# Substitutions in an antibody Fv against a Bacillota sulfurylase subunit

The target is a predicted sulfurylase small subunit of molybdopterin cytosine dinucleotide biosynthesis from Bacillota, possibly one domain of it: MDRLILQRVCELQAKGEPFALITILSTKGSTPRKAGAVMLMERIGRTVGTIGGGCGEAEVKQRALLAMDEQTSCIHRVNMVNDVAAEEGMVCGGSMEVFIQVFAGFPCQ

The starting Fv, with its heavy (HC) and light (LC) chains each numbered sequentially: VH: EVQLVESGGGLVKPGGSLKLSCAASGFTLSKYTMSWVRQSPEKRLEWVATITRRGGRAYYPDSVKGRFTISRDNAKNTLYLQMSSLRSDDTAIYYCTRLNLDTFSLEYWGQGTILTVSS VL: DIVVTQSPKFMSTSAGDRVSITCKARQDIGYFLNWYQQKPGQSPKLLIYRFYERHTGVPDRFTGSGSGTDFTLTISSVQSEDVADYFCQQFYYRSLTFGAGTKLELK

Predicted structure:
Amino acid sequence: MDRLILQRVCELQAKGEPFALITILSTKGSTPRKAGAVMLMERIGRTVGTIGGGCGEAEVKQRALLAMDEQTSCIHRVNMVNDVAAEEGMVCGGSMEVFIQVFAGFPCQ
Amino acid sequence: EVQLVESGGGLVKPGGSLKLSCAASGFTLSKYTMSWVRQSPEKRLEWVATITRRGGRAYYPDSVKGRFTISRDNAKNTLYLQMSSLRSDDTAIYYCTRLNLDTFSLEYWGQGTILTVSS
Amino acid sequence: DIVVTQSPKFMSTSAGDRVSITCKARQDIGYFLNWYQQKPGQSPKLLIYRFYERHTGVPDRFTGSGSGTDFTLTISSVQSEDVADYFCQQFYYRSLTFGAGTKLELK
């Protein structure tokens, strides 16, 4: 895990602010990052680290915001699609499975 | 088997209030994020509210924020939309919908209940 | 503020024809565009999610394509049961926005 991610985790936990840690569990085919890559996401949308960028990372970020709102960790699967439009409904590319681990902040009373 | 049945629509004067209900069957409501979407007489679709599985957070577009409140009673398997300060442009069919967080889509829609706001 | 522009508003075609409906966003929304079909007298039904993935039970004559700002729904051979209104819908950071709709009719 990146030193900057650990620093930010400690800061957020001290403040009681919610966040998510996103970890690549597995990949198939060609992907920008491999299993074990970690990204931290704050409830306001800021991130530390990356799981590869592009539309796949954008999808995971949106799922992580929803998971934090739900206060529920999840596994999310994404098929990586390059920026070229898929034709005839077929999509070629790699895929990844990520674990979105939600850390709840202090209870809002 | 999944069913969403809306009720409580009717005719209301501008400035009035109304509460819609959505009875869910064929699934456990508490496992799903729920939304309301309305369709105008011109057939325009507009999202109006979303509520988390346990009801801890709710989201609205600016067009209804402060006037509409989504809520849920998971023990009764029922979703609600409390509407106040109603305007003529709130006239629509109101659909109860189930949001799939893994596909980012509205998988199931009820048949709708009609709200008419008219003097 | 993300607005999606759908065209055409109306389409009249013959059975067996190939037709396309477009949806354009003002900014890059990535994969997060869905398509819905609303047959006369019915509620909308999910057709395509993540711009290209068919929902369960959707015939393979329906295909989605595009990325970023430009998205297309194509029906490769229109059938009589495809007479409906079609809507694109964007999902972005808790917000949902729909296109104005396209009415498809057969001649």
């Amino acid at each position: 895990m990146d030193r900057l991610i650990l620093q930010r985790v400690c800061e957020l936990q001290a403040k009681g602010e919610p966040f998510a840690l996103i970890t690549i569990l597995s990949t198939k085919g060609s992907t920008p990052r491999k299993a074990g890559a970690v990204m931290l996401m704050e409830r306001i949308g800021r991130t530390v680290g990356t799981i590869g960028g592009g539309c796949g990372e954008a999808e995971v970020k949106q799922r992580a915001l929803l998971a934090m709102d739900e206060q529920t960790s999840c596994i999310h699967r994404v098929n990586m699609v390059n920026d070229v439009a898929a034709e005839e409904g077929m999509v070629c590319g790699g895929s990844m499975e990520v674990f979105i681990q939600v850390f709840a902040g202090f209870p809002c009373q | 088997e999944v069913q969403l049945v809306e009720s409580g629509g009717g005719l209301v004067k501008p400035g009035g209030s109304l509460k819609l209900s959505c009875a869910a069957s064929g699934f456990t409501l508490s496992k799903y994020t729920m939304s309301w979407v309305r369709q105008s007489p011109e057939k325009r679709l507009e999202w109006v509210a979303t509520i988390t599985r346990r009801g801890g957070r709710a989201y609205y577009p600016d067009s209804v924020k402060g006037r509409f409140t989504i809520s849920r009673d998971n023990a009764k398997n029922t979703l609600y939309l409390q509407m106040s300060s109603l305007r003529s442009d709130d006239t629509a069919i109101y659909y109860c919908t189930r949001l799939n967080l893994d596909t980012f889509s509205l998988e199931y829609w009820g048949q709708g209940t009609i709200l008419t706001v008219s003097s | 503020d993300i607005v999606v522009t759908q065209s055409p508003k109306f389409m009249s075609t013959s059975a067996g024809d190939r037709v396309s409906i477009t949806c354009k966003a003002r900014q890059d929304i990535g994969y997060f565009l869905n398509w819905y079909q609303q047959k006369p007298g019915q509620s909308p039904k999910l057709l395509i999610y993540r711009f290209y993935e068919r929902h369960t039970g959707v015939p393979d004559r329906f295909t989605g394509s595009g990325s970023g700002t430009d998205f297309t729904l194509t029906i490769s051979s229109v059938q009589s049961e495809d007479v409906a209104d079609y809507f694109c819908q964007q999902f972005y950071y808790r917000s949902l926005t729909f296109g104005a709709g396209t009415k498809l009719e057969l001649k």

All structures and changes in binding are computed predictions, and none has been confirmed by measurement.

## HC R54→P

Problem: HC R54→P would impair recognition of the target. True?

Solution: True, predicted recognition is impaired. In CDR-H2, HC R54 hydrogen-bonds to the backbone of target E70, whereas proline only grazes that residue. HC R53 also loses its backbone hydrogen bond to E70, while HC T52 and HC L101 lose packing against target D69 and L66, respectively. Proline donates no hydrogen bond and restricts the backbone, which probably unsettles the loop. The starting design remains the parent, the design that each new mutant is built on and compared with.

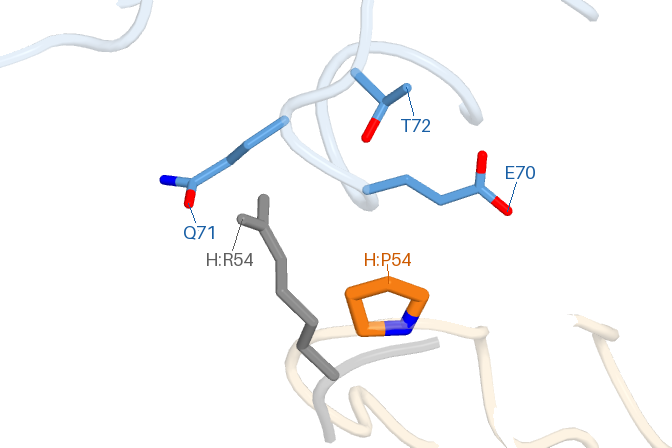
HC R54→P beside target E70, Q71 and T72, with the old side chain gray, the new one orange and the target's residues blue. Here and below, any dashes link polar atoms that lie close in one sampled model; the description keeps to bonds found in a majority of the models.

## LC Y93→K

Problem: Label the LC Y93→K mutant as gain, loss or neutral for binding.

Solution: A large predicted loss. In CDR-L3, LC Y93 lies against target Q62 and L65 and makes a backbone hydrogen bond to Q62. The mutant cannot be placed reliably on the target, so the cause is uncertain. Trading a ring for a flexible, charged chain may be costly in this particular parent, which is retained.

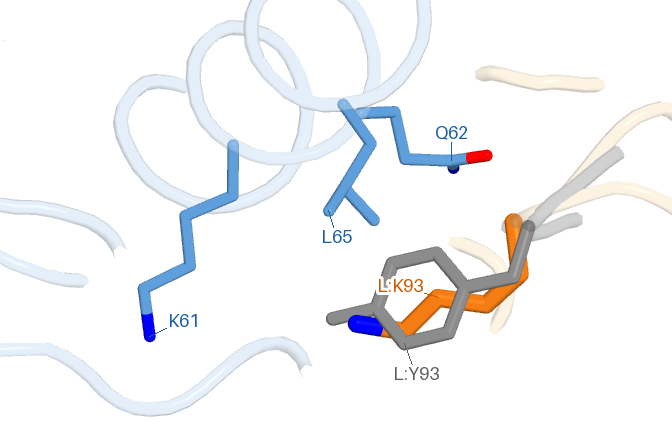
LC Y93→K laid onto the parent's pose, near target K61, Q62 and L65.

## HC T52→F and HC D102→I

Problem: Do HC T52→F and HC D102→I together improve or worsen binding?

Solution: They greatly worsen predicted binding. HC T52 in CDR-H2 rests against target D69 and E70, and HC D102 in CDR-H3 forms a salt bridge with target R63. No dependable bound structure emerges for the mutant. Phenylalanine may crowd the acidic patch, and isoleucine cannot pair with arginine, but the two effects are not separated here. Neither substitution is kept.

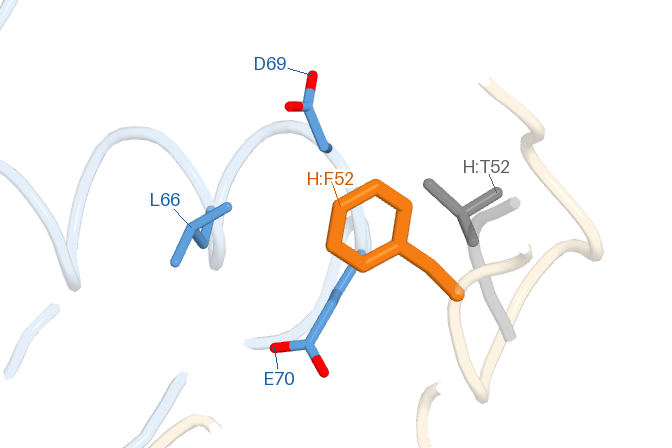
HC T52→F near target L66, D69 and E70.

## HC Y59→K

Problem: Is HC Y59→K a gain-of-affinity substitution?

Solution: No, predicted affinity is about the same. HC Y59 in CDR-H2 packs against target D69 and hydrogen-bonds to it. Lysine forms a salt bridge there instead, and LC F91 picks up a backbone hydrogen bond to target Q62. One way of engaging the carboxylate seems to replace another of similar value, so the parent keeps tyrosine.

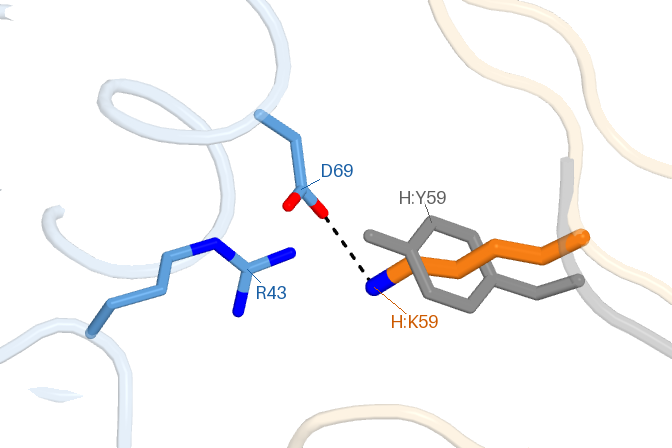
HC Y59→K with target R43 and D69.

## LC R94→D

Problem: Is binding worse or better with LC R94→D?

Solution: Far worse, the prediction says. LC R94 in CDR-L3 forms a salt bridge with target D69, although it also sits near the positive target R43. The mutant's placement is too uncertain to read contacts from. Charge reversal presumably turns attraction to D69 into repulsion, outweighing any relief near R43. Arginine stays.

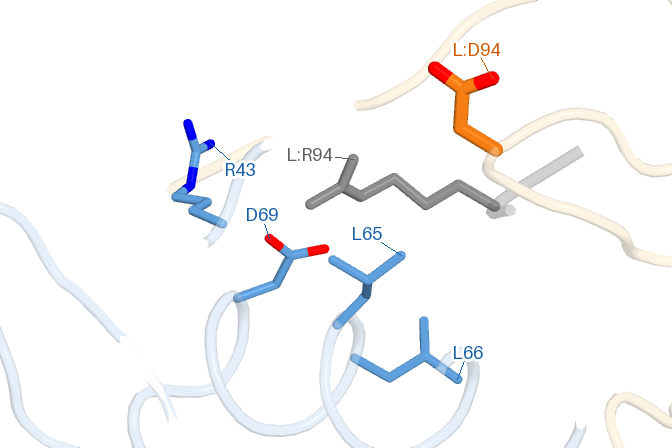
LC R94→D laid onto the parent's pose, among target R43, L65, L66 and D69.

## HC D102→S

Problem: Does HC D102→S make this Fv a better binder?

Solution: No, it is predicted to be a much worse one. Serine is short and neutral, so it cannot reproduce the salt bridge from HC D102 to target R63, and the mutant finds no convincing binding position. Because this substitution comes alone, it shows that replacing the aspartate can be enough for a large loss. It is discarded.

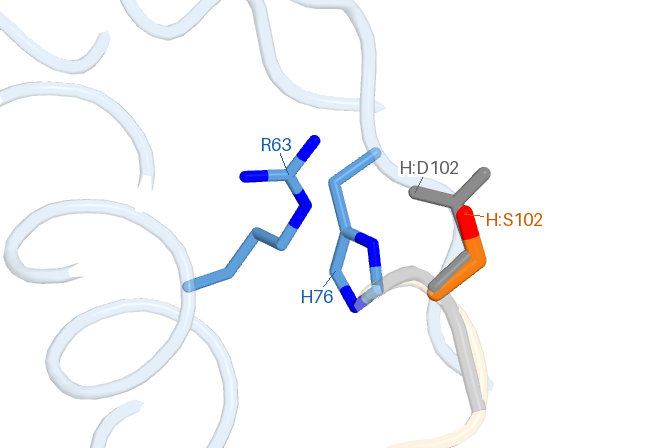
HC D102→S laid onto the parent's pose, near target R63 and H76.

## HC R54→N and LC R50→G

Problem: HC R54→N with LC R50→G would impair recognition. True?

Solution: True, modelled recognition is severely impaired. HC R54 hydrogen-bonds to the backbone of target E70. LC R50 in CDR-L2 packs against target E59, forms a salt bridge with it and hydrogen-bonds to the backbone of target N79. The mutant yields no trustworthy complex. Glycine can replace none of these side-chain interactions, making it a plausible cause, but the asparagine may contribute too. The parent is unchanged.

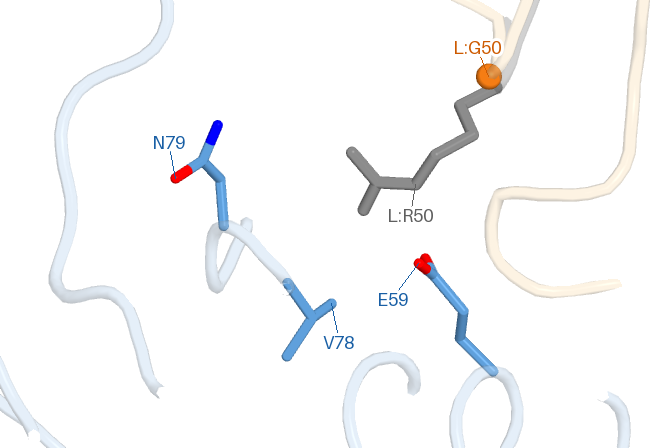
LC R50→G laid onto the parent's pose, near target E59, V78 and N79.

## LC Y31→R

Problem: Is LC Y31→R a gain, a loss or neutral for binding?

Solution: A predicted gain. In CDR-L1, LC Y31 packs against target C55 and hydrogen-bonds to the backbone of target V81. Arginine keeps the C55 contact, bonds to the backbone of target N79 instead and adds a salt bridge to target E59. Its long, positive side chain appears well suited to reaching that glutamate. This mutant becomes the parent.

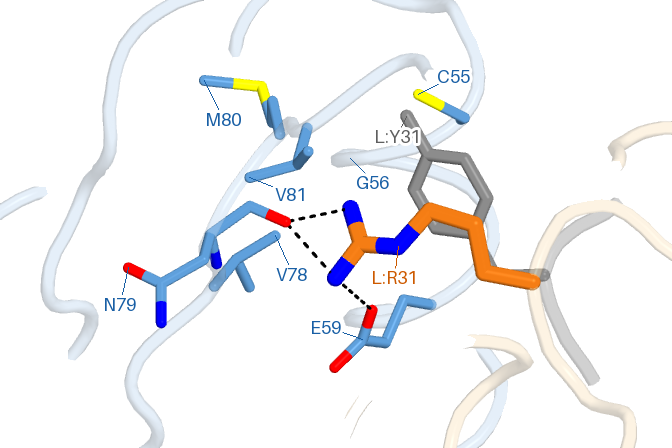
LC Y31→R with target C55, G56, E59 and V78 through V81.

## LC R31→Y and LC F91→Y

Problem: Can you tell whether LC R31→Y with LC F91→Y improves or worsens binding?

Solution: The pair worsens computed binding. LC Y31 packs against target C55, M80 and V81 and bonds to the V81 backbone, but the salt bridge to target E59 is gone. In CDR-L3, LC F91 touches target Q62 and L66, while tyrosine touches only L66. New hydrogen bonds from HC R54 and LC R50 to the target backbone do not compensate. Undoing the earlier gain probably contributes, and the separate effect of LC F91→Y is unknown. Both are dropped.

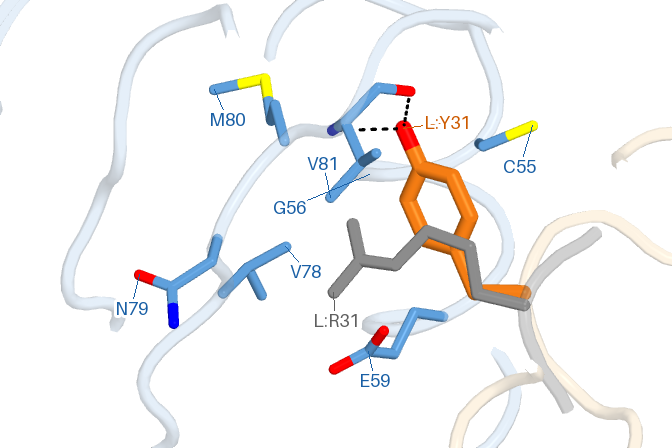
LC R31→Y with target C55, G56, E59 and V78 through V81.

## HC R53→S and HC R57→K

Problem: Is HC R53→S with HC R57→K a gain-of-affinity combination?

Solution: No, expected affinity is roughly unchanged. Both sit in CDR-H2. HC S53 gives up arginine's salt bridge to target E70 and its packing against E70 and T72, but keeps the backbone hydrogen bond to E70 and adds a side-chain one. HC K57 gains a salt bridge to target D69 while staying near the like charge of target R43. HC R54 also regains its bond to the E70 backbone. Gains and losses may cancel, and the parent stands.

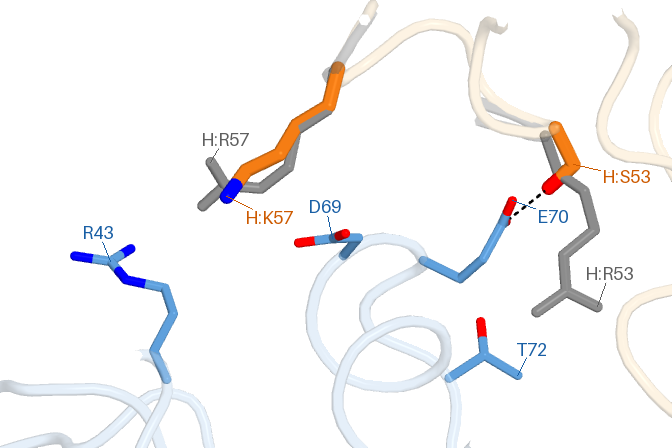
HC R53→S and HC R57→K with target R43, D69, E70 and T72.

## HC D102→N and LC R31→T

Problem: Is binding worse or better with HC D102→N and LC R31→T?

Solution: Worse, as modelled. HC N102 still hydrogen-bonds to target R63 but lacks the charge for a salt bridge. LC T31 makes no lasting contact, abandoning target C55, E59 and N79. Either lost charge pair could explain the decline. Unlike the serine mutant at HC 102, this one still yields a usable bound structure, perhaps because asparagine resembles aspartate in shape. Neither substitution is carried forward.

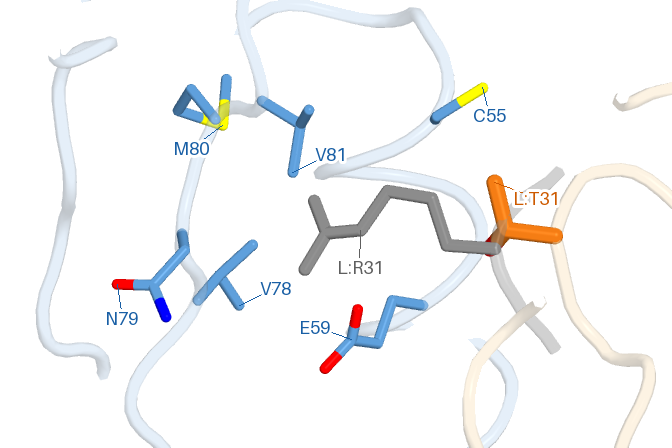
LC R31→T near target C55, E59 and V78 through V81.

## LC Y93→K with LC R31 in place

Problem: Does LC Y93→K make the current parent a better binder?

Solution: No, a far worse one in the prediction. Here LC Y93 packs against target L65 and makes its backbone hydrogen bond to target Q62. The lysine mutant again has no reliable placement, so contacts cannot explain the loss. LC R31 evidently does not suffice to make lysine acceptable, and the parent is kept.

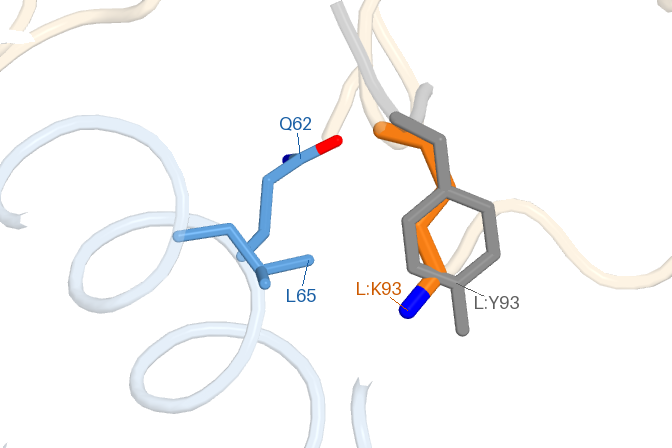
LC Y93→K laid onto the parent's pose, beside target Q62 and L65.

## HC R53→T and LC R31→Y

Problem: HC R53→T with LC R31→Y would impair recognition. True?

Solution: True, predicted recognition declines. HC T53 keeps packing and hydrogen bonding with target E70, but loses the salt bridge and the contact with target T72. LC Y31 lies against target C55 and E59 and bonds to the V81 backbone, yet cannot pair with the charge of E59. HC R54 recovers its bond to the E70 backbone. The result fits a preference for arginine at LC 31, though threonine may share the cost. Both are set aside.

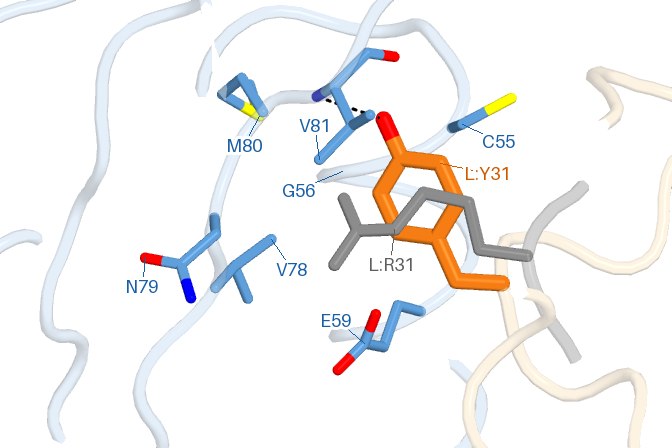
LC R31→Y with target C55, G56, E59 and V78 through V81.

## HC T33→S and LC G30→D

Problem: Label the mutant with HC T33→S and LC G30→D as gain, loss or neutral.

Solution: A computed gain. In CDR-H1, HC S33 preserves threonine's hydrogen bond to target E70. In CDR-L1, where glycine makes no persistent contact, LC D30 packs against target A58, despite approaching the like charge of target D83. LC F91 also gains a backbone hydrogen bond to target Q62. The added contacts may help, but neither substitution can be credited alone. Both enter the parent.

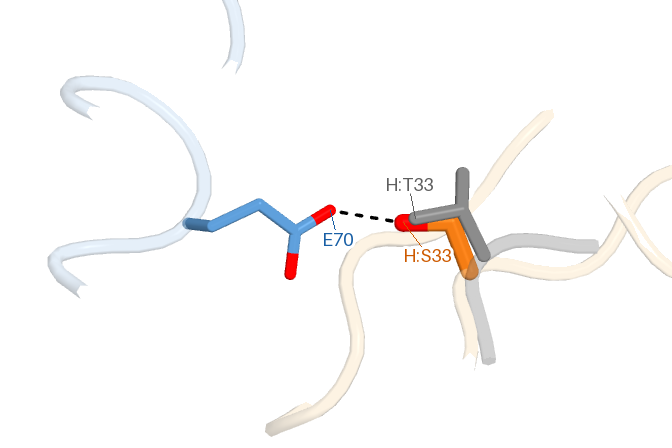
HC T33→S beside target E70.

## HC L99→I

Problem: Does HC L99→I improve or worsen binding?

Solution: Neither; the prediction looks neutral. At this CDR-H3 position, neither leucine nor isoleucine consistently touches the target. HC R53 loses its packing against target E70, apparently at little cost. A small effect is reasonable for similar hydrophobic side chains away from the contact surface. Leucine stays.

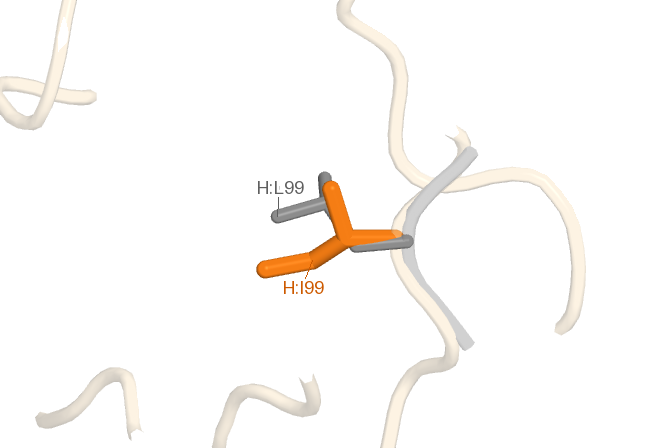
HC L99→I, with no target residue close enough to be drawn.

## LC Y93→K with LC R31, LC D30 and HC S33 in place

Problem: Is LC Y93→K a gain-of-affinity substitution in this parent?

Solution: Yes, predicted affinity improves. Lysine keeps the backbone hydrogen bond to target Q62 and the packing against L65, but loses tyrosine's contact with target L66 and its hydrogen bond to D69. LC R94 now packs against L65 as well. These contacts do not explain the reversal from the two earlier large losses. LC D30 might offset the added positive charge, but that is conjecture. The substitution is kept.

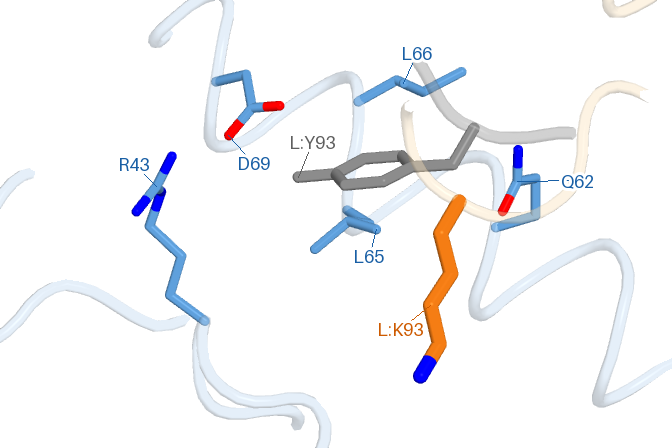
LC Y93→K among target R43, Q62, L65, L66 and D69.

## The resulting design

The best design carries HC T33→S, LC G30→D, LC Y31→R and LC Y93→K. Its interface is modelled with confidence, and it is predicted to bind far better than the starting Fv: VH: EVQLVESGGGLVKPGGSLKLSCAASGFTLSKYSMSWVRQSPEKRLEWVATITRRGGRAYYPDSVKGRFTISRDNAKNTLYLQMSSLRSDDTAIYYCTRLNLDTFSLEYWGQGTILTVSS VL: DIVVTQSPKFMSTSAGDRVSITCKARQDIDRFLNWYQQKPGQSPKLLIYRFYERHTGVPDRFTGSGSGTDFTLTISSVQSEDVADYFCQQFYKRSLTFGAGTKLELK

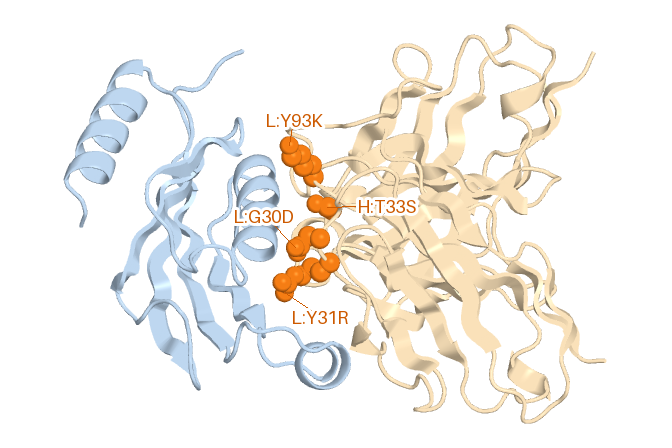
The whole final complex, with the target pale blue, the binder pale orange and the side chains that differ from the start as orange spheres.

## What this target wants from a binder

The predictions favor complementary charges along the target's helical surface from A58 to E70. Target R63 pairs with aspartate at HC 102, E59 with arginines at LC 31 and LC 50, and D69 with arginine at LC 94. Target E70 is held by a small hydroxyl side chain at HC 33 and by HC R53 and HC R54. Among these polar contacts, HC F104, HC L101, LC F32 and LC F91 supply hydrophobic packing over target A58, Q62 and L66, although none was varied alone.

There is some latitude in CDR-H2, where HC 59 accepts tyrosine or lysine, and HC S53 with HC K57 is tolerated as a pair. The predictions disfavor proline at HC 54, aspartate at LC 94, and giving up the charge at HC 102 or LC 31. Glycine at LC 50 and phenylalanine at HC 52 are suspect, but appear only alongside other substitutions. Lysine at LC 93 is favored only once HC S33 and LC D30 are present, so its benefit should not be assumed in another parent.